Variants of a minibinder against a Fido domain-containing protein

A phenylalanine on a helix of the target, a Fido domain-containing protein, marks the site considered here. It lies beside a leucine, with acidic side chains, a second helix and several loop residues nearby. The binder is a helical minibinder of 85 residues. All structures and outcomes below are computed predictions, and none has been tested experimentally.

Target sequence: MYKISPKQQKIIEIFLIKGKMQSSQVHSALKDSLDNFSLVTVKRALSELVEQGFLEVAGSGRSTGYELSIYGRIFADINAKEYMEIEPDKRYGLSQYNFNVLLDFPINVFTQEEIEKLEDATRKYRKRTTGASDIIQKKELERLVIELSWKSSKIEGNTYTLLDTEKLILENKEAPGHSKDETQMILNHKDAFDYIRSHVLQFKTITKKNLEELHSVIVKDLDVNFGFRSKAVGITGSIYRPLDNVYQITEAVEELSKAVLRSKTSYAKALLALLGISYIQPFEDGNKRTARLMTNALLISHSLAPLSYRSVDEEEYRAAVLAFYELNTIVPMKKIFIEQYEFATENYAV

Starting binder: SDELFEEHLEEGIEAFREHNFFNLNSNPFLWHGSLEKKKERRFRQLMSYLGYRLKKLAKEEGIDERDAKEFLERYRDKAREIVNQ

Folding the sequences together gives this model.
């Protein structure tokens, strides 16, 4: 995977904002942002980006120009938090589902350096797990389940504290001042993780069946219809409007399944599940929790460490998801995924 | 060939009509704005979906994706008629 230079990233960002452009328009846009490159320098940079696969030549005849490829979108290095601070109606991102994201999703999404980090973390995790007694492993699993159930729910706005979550899971003691739905959400999340661990062989990949099964556990007794939705949904704080047609939603889940199968590494399969399920929004509710738990299902089934998300900053996480929805970039979430994987391998022996 | 492309698009259009037409009438996100803005949004959605179907077909059949893209552009006026029905 190519390393994108700072100059190239500025050009990619201009294409995210302005869309299809000719070289003179790119040159003009760079001058407007006080980047004083010559037209010859700009043309050379555009040629390099086309050769590297981040731009494509678009149009015909005198209207010939450039536009971002899917690779250019997926690997765009965008400050997700700054993007999220733009008012929704003023954002330059996409408002509709991009079919090319899953159809053309890269089989390799990690640099060599990133893969080395992940593999080193996995080696340390396996050494620690092999060296831990059965009693220690049971306690570590219990702590992971508590922390994961807490943090995954907190990302979705649940107000249970870690301590109250622990009491709920270990002692069946509901915290006062919380709704029935908040309590049920945490218990369902624990049950869904238990389901994954008892059905490992069913989670080597993503299928419509295992996705629906996992979701049904996540939303049990929360007044959410099972199965893929037939109605439109919106995403609060985003201009992105998911598919509104159950036939297309089903096709998109099939494309996700194929993209997961094609992924070079199990880490990439997990990252794609995390982003892809949330992007499609196949269910009426519970899509993000299902995405996080399916990510863990893929990690566990491939003998890798499950994530707790314990150390994640919720606003950074929300910004990273937003950047994928509206810009199709994986870069902010890929950073979070690597950090959370390293955290998990250092903090749990399960 | 153009015949294979056209047949494949007709399948996608039927699915689009049944579900997107029905969703247009009941989808609150599609009722915002003027009728012309709604039709333009639907046209972009249709073209995006048809492009996806042709690209997928070209990959499956070993056909040059440029041929699929060129056919889609020739289909553009018909796609606009479909949205305006």
């Amino acid at each position: 995977m190519y390393k994108i230079s700072p100059k190239q990233q500025k050009i990619i960002e201009i294409f995210l904002i302005k869309g299809k452009m000719q070289s003179s328009q790119v040159h003009s846009a760079l001058k407007d942002s006080l980047d004083n490159f010559s037209l010859v320098t700009v043309k050379r940079a555009l040629s390099e980006l086309v050769e590297q696969g981040f731009l494509e030549v678009a149009g015909s005849g005198r209207s010939t120009g450039y536009e971002l490829s899917i690779y250019g979108r997926i690997f765009a290095d965008i400050n997700a938090k700054e993007y999220m601070e733009i008012e929704p109606d003023k954002r330059y991102g996409l408002s509709q589902y991009n079919f090319n994201v899953l159809l053309d999703f890269p089989i390799n999404v990690f640099t060599q350096e990133e893969i080395e980090k992940l593999e080193d973390a996995t080696r340390k995790y396996r050494k620690r797990t092999t060296g831990a007694s059965d009693i220690i492993q049971k306690k570590e699993l219990e702590r992971l389940v508590i922390e994961l159930s807490w943090k995954s729910s907190k990302i979705e706005g649940n107000t249970y504290t870690l301590l109250d979550t622990e009491k709920l899971i270990l002692e069946n003691k509901e915290a006062p001042g919380h709704s029935k739905d908040e309590t049920q959400m945490i218990l369902n999340h624990k049950d869904a993780f238990d389901y994954i661990r008892s059905h490992v062989l069913q989670f080597k990949t993503i299928t419509k069946k295992n996705l629906e099964e996992l979701h049904s556990v996540i939303v049990k007794d929360l007044d959410v219809n099972f199965g893929f939705r037939s109605k439109a949904v919106g995403i609060t704080g985003s201009i992105y409007r998911p598919l509104d047609n159950v036939y297309q939603i089903t096709e998109a889940v099939e494309e996700l399944s194929k993209a997961v199968l094609r992924s070079k590494t199990s880490y990439a399969k997990a990252l794609l599940a995390l982003l892809g399920i949330s992007y499609i929004q196949p269910f009426e509710d519970g899509n993000k929790r299902t995405a996080r738990l399916m990510t863990n299902a893929l990690l566990i089934s491939h003998s890798l460490a499950p994530l707790s998300y314990r150390s994640v900053d919720e606003e950074e996480y929300r910004a990273a998801v937003l950047a994928f929805y509206e810009l199709n970039t994986i870069v902010p979430m890929k950073k979070i995924f690597i950090e959370q994987y390293e955290f998990a391998t250092e903090n749990y022996a399960v | 060939s153009d015949e294979l492309f056209e047949e494949h698009l007709e399948e996608g259009i039927e699915a689009f009509r049944e579900h997107n037409f029905f969703n247009l009438n009941s989808n609150p996100f599609l009722w915002h704005g003027s009728l012309e803005k709604k039709k333009e949004r639907r046209f972009r959605q249709l073209m995006s979906y048809l492009g996806y179907r042709l690209k997928k077909l070209a990959k499956e059949e070993g056909i040059d994706e440029r041929d699929a893209k060129e056919f889609l552009e020739r289909y553009r006026d018909k796609a606009r008629e479909i949205v305006n029905q």

In the starting design, the binder's second helix lies across target F99 and L103, while its first helix and the following loop reach target Y247, D244 and A232. Each step makes one or two replacements in the reference, meaning the best design so far, and is compared with it. Replacements are always in the binder.

The first step combines N23K and Y49L. Loop residue N23 has no steady partner, whereas Y49, in the second helix, rests against target F99, Q248 and E251 and hydrogen bonds to E251. The pair is predicted to destabilize the complex greatly, and the start remains the reference. The variant cannot be placed reliably on the target. Losing the tyrosine's ring and hydroxyl is the likelier cause, although N23K may contribute.

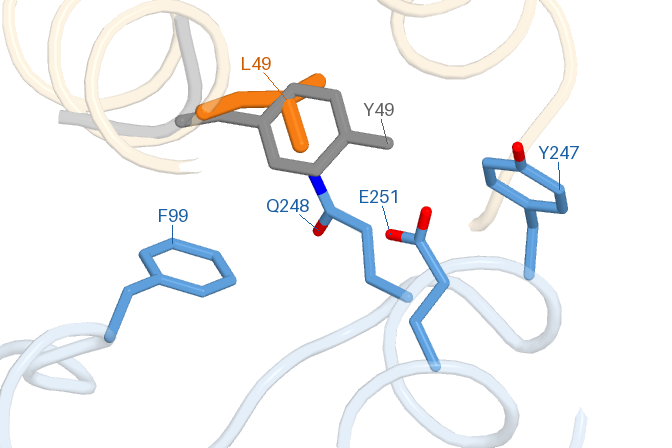
Y49L laid onto the earlier pose, with the old side chain gray, the new one orange, and target F99, Y247, Q248 and E251 blue. Throughout, dashed lines are the polar contacts of just the one model drawn; only those that persist from model to model count as bonds in the text.

Next comes K59R, at a second-helix lysine that forms a salt bridge with target D104. This replacement is predicted to stabilize the complex and enters the reference. Arginine keeps the salt bridge and also lies against target L103, while binder Y52 loses its packing with target E255. The longer side chain, with its flat charged end, probably reaches both the acid and the leucine more easily.

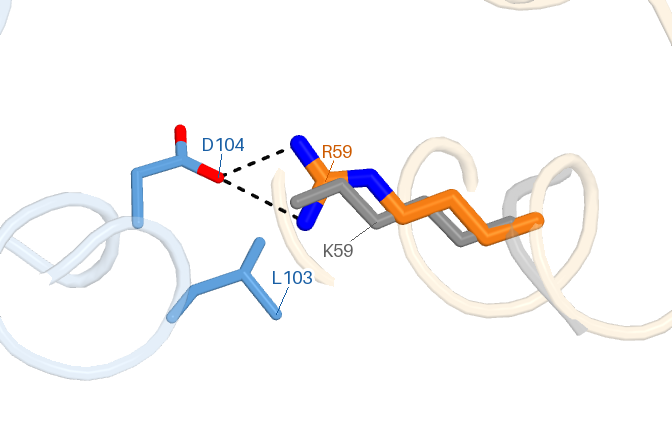
K59R with target L103 and D104.

L30Y and R59E change a loop leucine that touches target R241 and the arginine that meets target L103 and D104. Strong destabilization is predicted, so neither is kept. No dependable binding arrangement emerges. Glutamate would bring a negative charge toward D104, which suggests repulsion, but the effect of the bulkier loop residue cannot be separated from this.

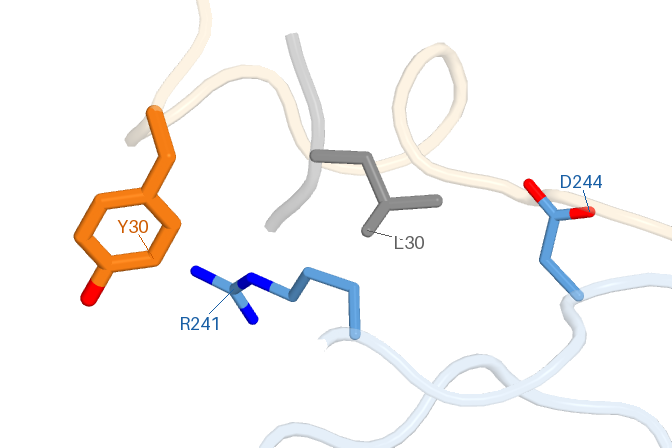
L30Y laid onto the earlier pose, with target R241 and D244.

H19T is paired with R44N. In the first helix, H19 leans on target Y247, and in the second, R44 only grazes target Q96. Together they are predicted to destabilize the complex, and the reference stands. T19 touches target N245 instead, and N44 stays at the fringe of Q96. Binder N20, Y52 and R59 gain contacts, but Y49 stops packing against target E251. These gains may not make up for the packing lost at Y247 and E251.

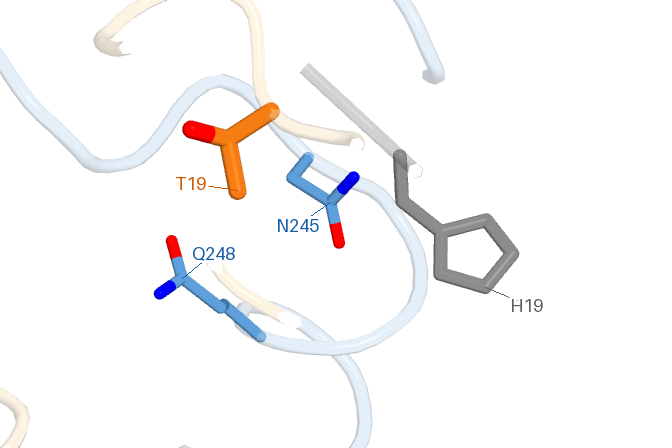
H19T with target N245 and Q248, the old binder laid onto the new pose.

The following step makes A15L and Y52M. A15 in the first helix sits against target Y247, while Y52 in the second covers target F99 and L103 and hydrogen bonds to E255. The complex is predicted to be much less stable, and both are dropped. L15 still touches Y247, but M52 retains only F99, and a salt bridge appears between binder K69 and target E67. The contacts point to the loss of the tyrosine, which can span a nonpolar patch and reach an acid at once, though A15L may share the blame.

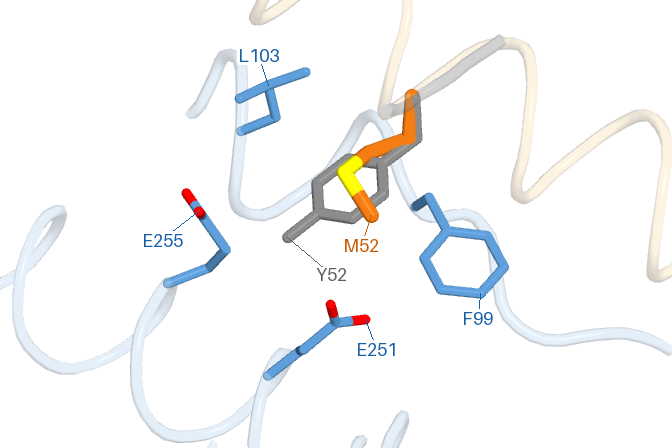
Y52M with target F99, L103, E251 and E255.

Y49F and R53N alter two second-helix partners of target E251. Y49 hydrogen bonds to it from a seat against target F99 and Q248, and R53 forms a salt bridge with it. The prediction is a large destabilization, leaving the reference unchanged. The binder's position becomes uncertain. Phenylalanine lacks the hydroxyl and asparagine the charge, so E251 plausibly loses both polar partners, but the cost of each is unknown.

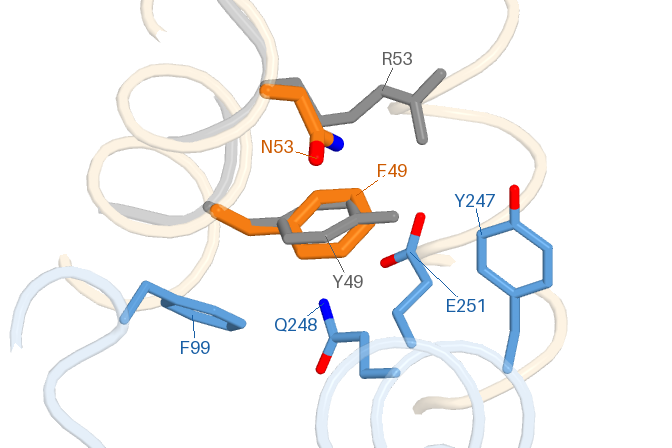
Y49F and R53N laid onto the earlier pose, with target F99, Y247, Q248 and E251.

F21S comes with R59A. Loop residue F21 nestles among target S230 to A232, D244 to V246 and I249, and R59 contacts target L103 and D104. These replacements are predicted to destabilize the complex severely and are set aside. The binder shifts, and neither new side chain holds a steady contact. Shortening both probably removes support at two separate parts of the interface.

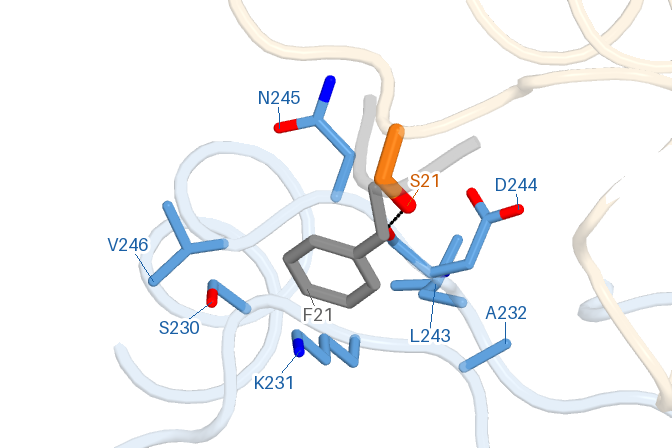
F21S with target S230 to A232 and L243 to V246.

F22Y adds a hydroxyl to a loop residue with no lasting target contact. Predicted stability is essentially unchanged, and the reference keeps F22. The tyrosine finds no partner either, which would explain the tolerance, although binder F29 loses a backbone hydrogen bond to target R241.

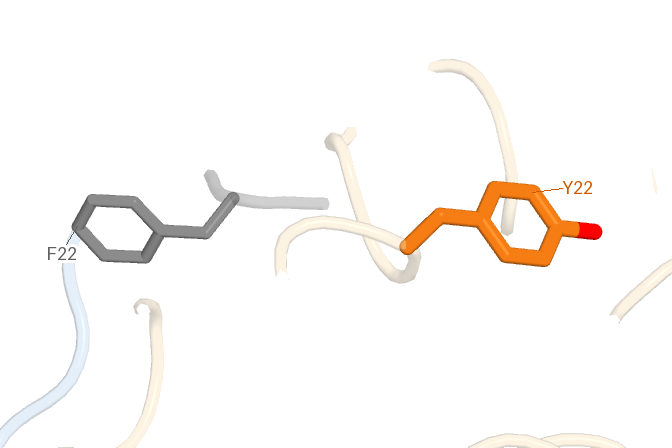
F22Y, the old binder laid onto the new pose, with no target residue near enough to draw.

R53N and R59N replace the arginines that pair with target E251 and D104, the latter arginine also touching target L103. A far less stable complex is predicted, so both arginines stay. There is no trustworthy placement from which to read new contacts. Short, neutral asparagines cannot form either salt bridge, a likely handicap against this acidic surface.

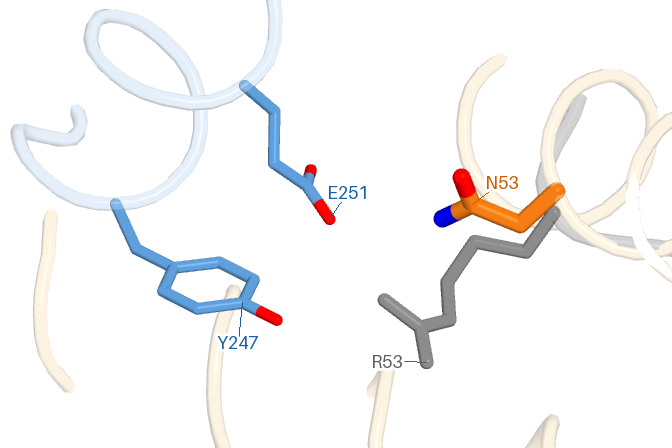
R53N laid onto the earlier pose, with target Y247 and E251.

Y49M is made alone, at the tyrosine that contacts target F99, Q248 and E251. It is predicted to destabilize the complex greatly and is not retained. Methionine reaches F99 but loses the other two partners, including the hydrogen bond to E251. A flexible nonpolar chain apparently does only part of the tyrosine's job.

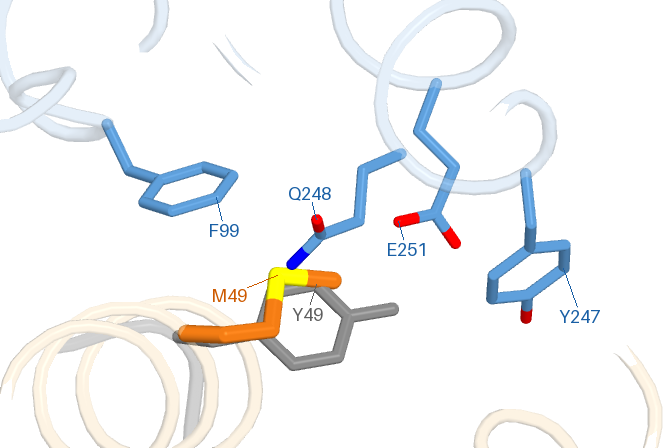
Y49M with target F99, Y247, Q248 and E251.

Another step joins F29L with Q45I. Loop residue F29 lies against target R241 and makes a backbone hydrogen bond with it, and Q45 in the second helix touches target Q96. Predicted stability falls sharply, and the reference holds. The binder has no well-defined position. Leucine may fit the arginine less well than a flat ring does, or isoleucine may suit the polar Q96 poorly, but the contacts cannot settle this.

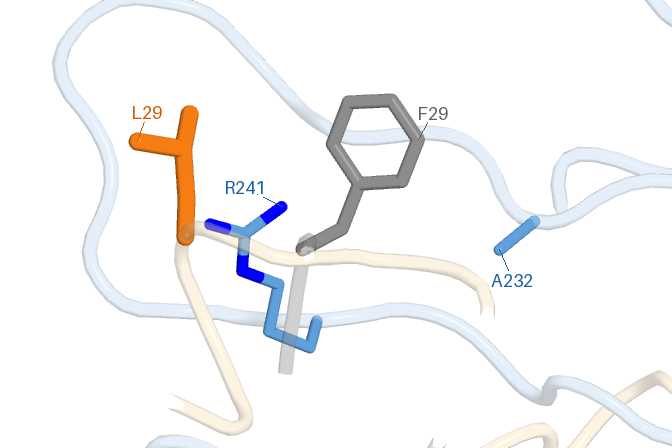
F29L laid onto the earlier pose, with target A232 and R241.

F16L and K69R follow. F16 in the first helix makes a backbone hydrogen bond with target N245, and K69 in the third just brushes target E67. The pair is predicted to stabilize the complex greatly, and both pass into the reference. L16 packs against target Q248, while R69 has no steady partner. A better fit of the smaller leucine is a reasonable explanation, though neither replacement is tested alone.

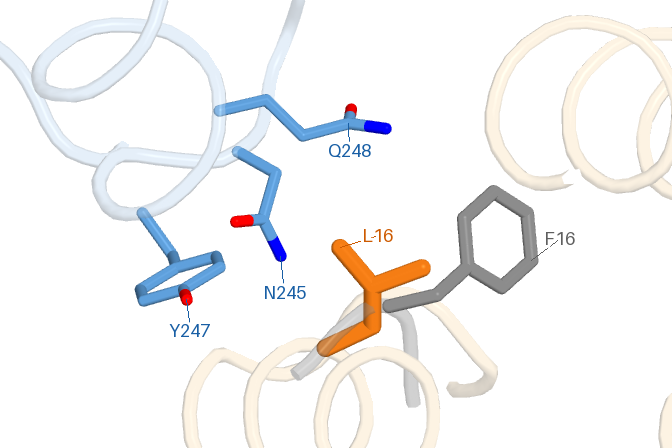
F16L with target N245, Y247 and Q248.

Y49M is then made in this reference, where Y49 still meets target F99 and Q248 and hydrogen bonds to E251. Once more it is predicted to destabilize the complex heavily, and the tyrosine stays. This time the binder cannot be positioned with confidence, suggesting that L16 and R69 do not relieve its dependence on Y49.

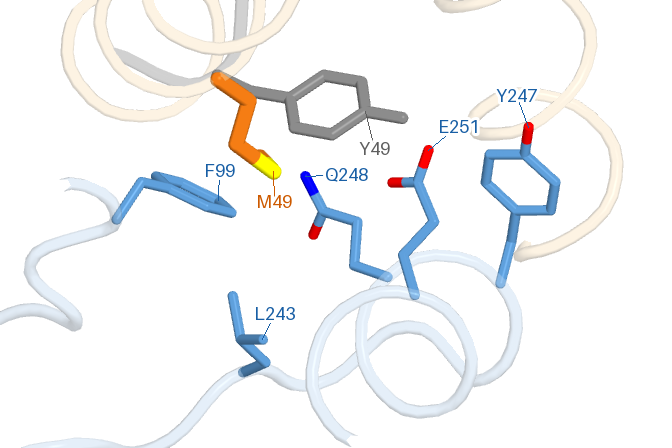
Y49M laid onto the earlier pose, with target F99, L243, Y247, Q248 and E251.

A15E and Y52I replace the alanine beside target Y247 and the tyrosine that spans target F99, L103 and E255. The result is a large predicted destabilization, and neither is carried forward. The modelled arrangement is too uncertain to interpret. Isoleucine cannot supply the hydrogen bond to E255, and glutamate puts a charge where a methyl group packed, so either could be responsible.

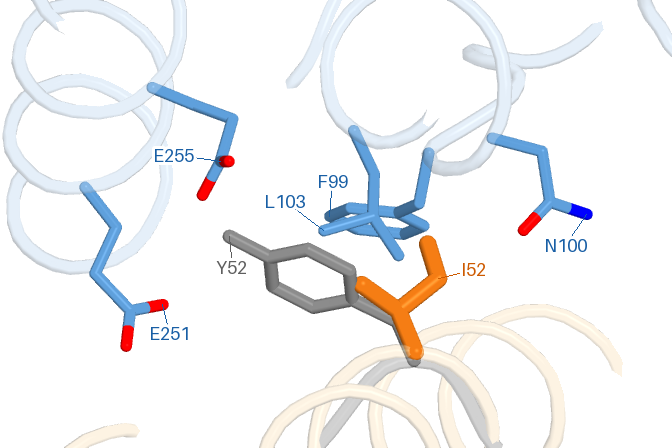
Y52I laid onto the earlier pose, with target F99, N100, L103, E251 and E255.

R41I and R44S change two arginines in the second helix. In the reference, R41 has no consistent target contact and R44 only skims target Q96. This combination is predicted to stabilize the complex and becomes the reference. S44 hydrogen bonds to Q96, and I41 lightly touches target Q96 and R241. Binder Q45 gains packing against Q96 and R53 a hydrogen bond to target Y247, while H19 loses contact with target V246. The new bonds may help, as may having less positive charge near target R241, but the credit belongs to the pair.

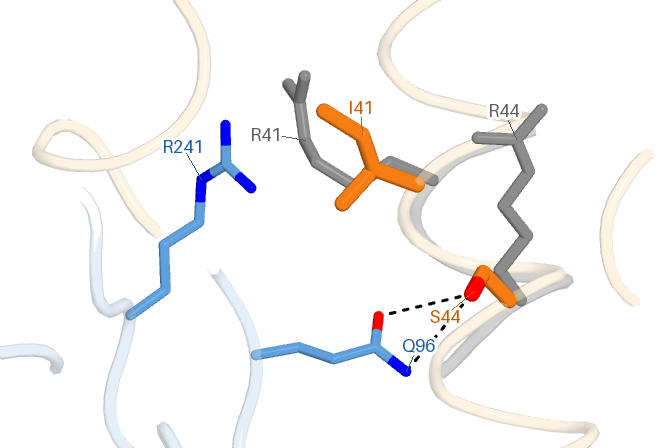
R41I and R44S with target Q96 and R241.

The best design overall carries F16L, R41I, R44S, K59R and K69R. Its interface is modelled with confidence, and it is predicted to form a far more stable complex than the start.

Final binder: SDELFEEHLEEGIEALREHNFFNLNSNPFLWHGSLEKKKEIRFSQLMSYLGYRLKKLAREEGIDERDAREFLERYRDKAREIVNQ

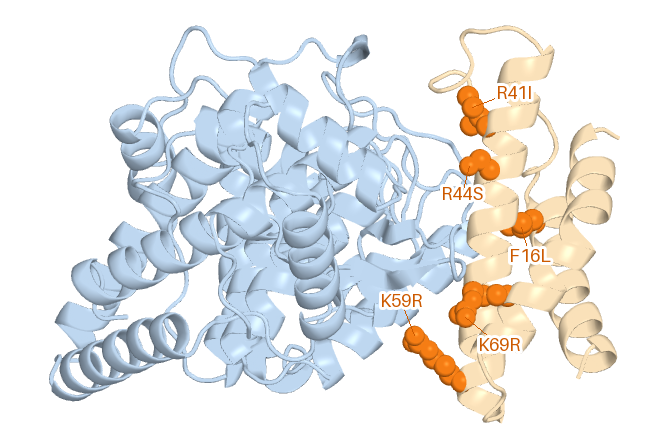
The final complex, with the target pale blue, the binder pale orange and side chains that differ from the start as orange spheres.

Against this target, the predictions favor a second helix with tyrosines at binder positions 49 and 52, their rings against target F99 and their hydroxyls reaching target E251 and E255. The evidence is firmest for Y49, which is replaced on its own. Around them, positive side chains match the target's acids: binder R53 pairs with E251, K56 with E255, and K55 and R59 with D104. At position 59, arginine is preferred to lysine.

Elsewhere, the favored binder has a small A15 and the ring of H19 against target Y247, leucine at 16 against target Q248, and aromatic F21 and F29 in the loop. Binder N27 and R42 engage target D244, and uncharged I41 and S44 sit near target Q96. These preferences are less certain, as they rest on paired replacements or on contacts alone. The predictions argue against trading either tyrosine for a purely nonpolar side chain, shrinking the loop's contacting rings, or removing or reversing the charges that face target E251 and D104.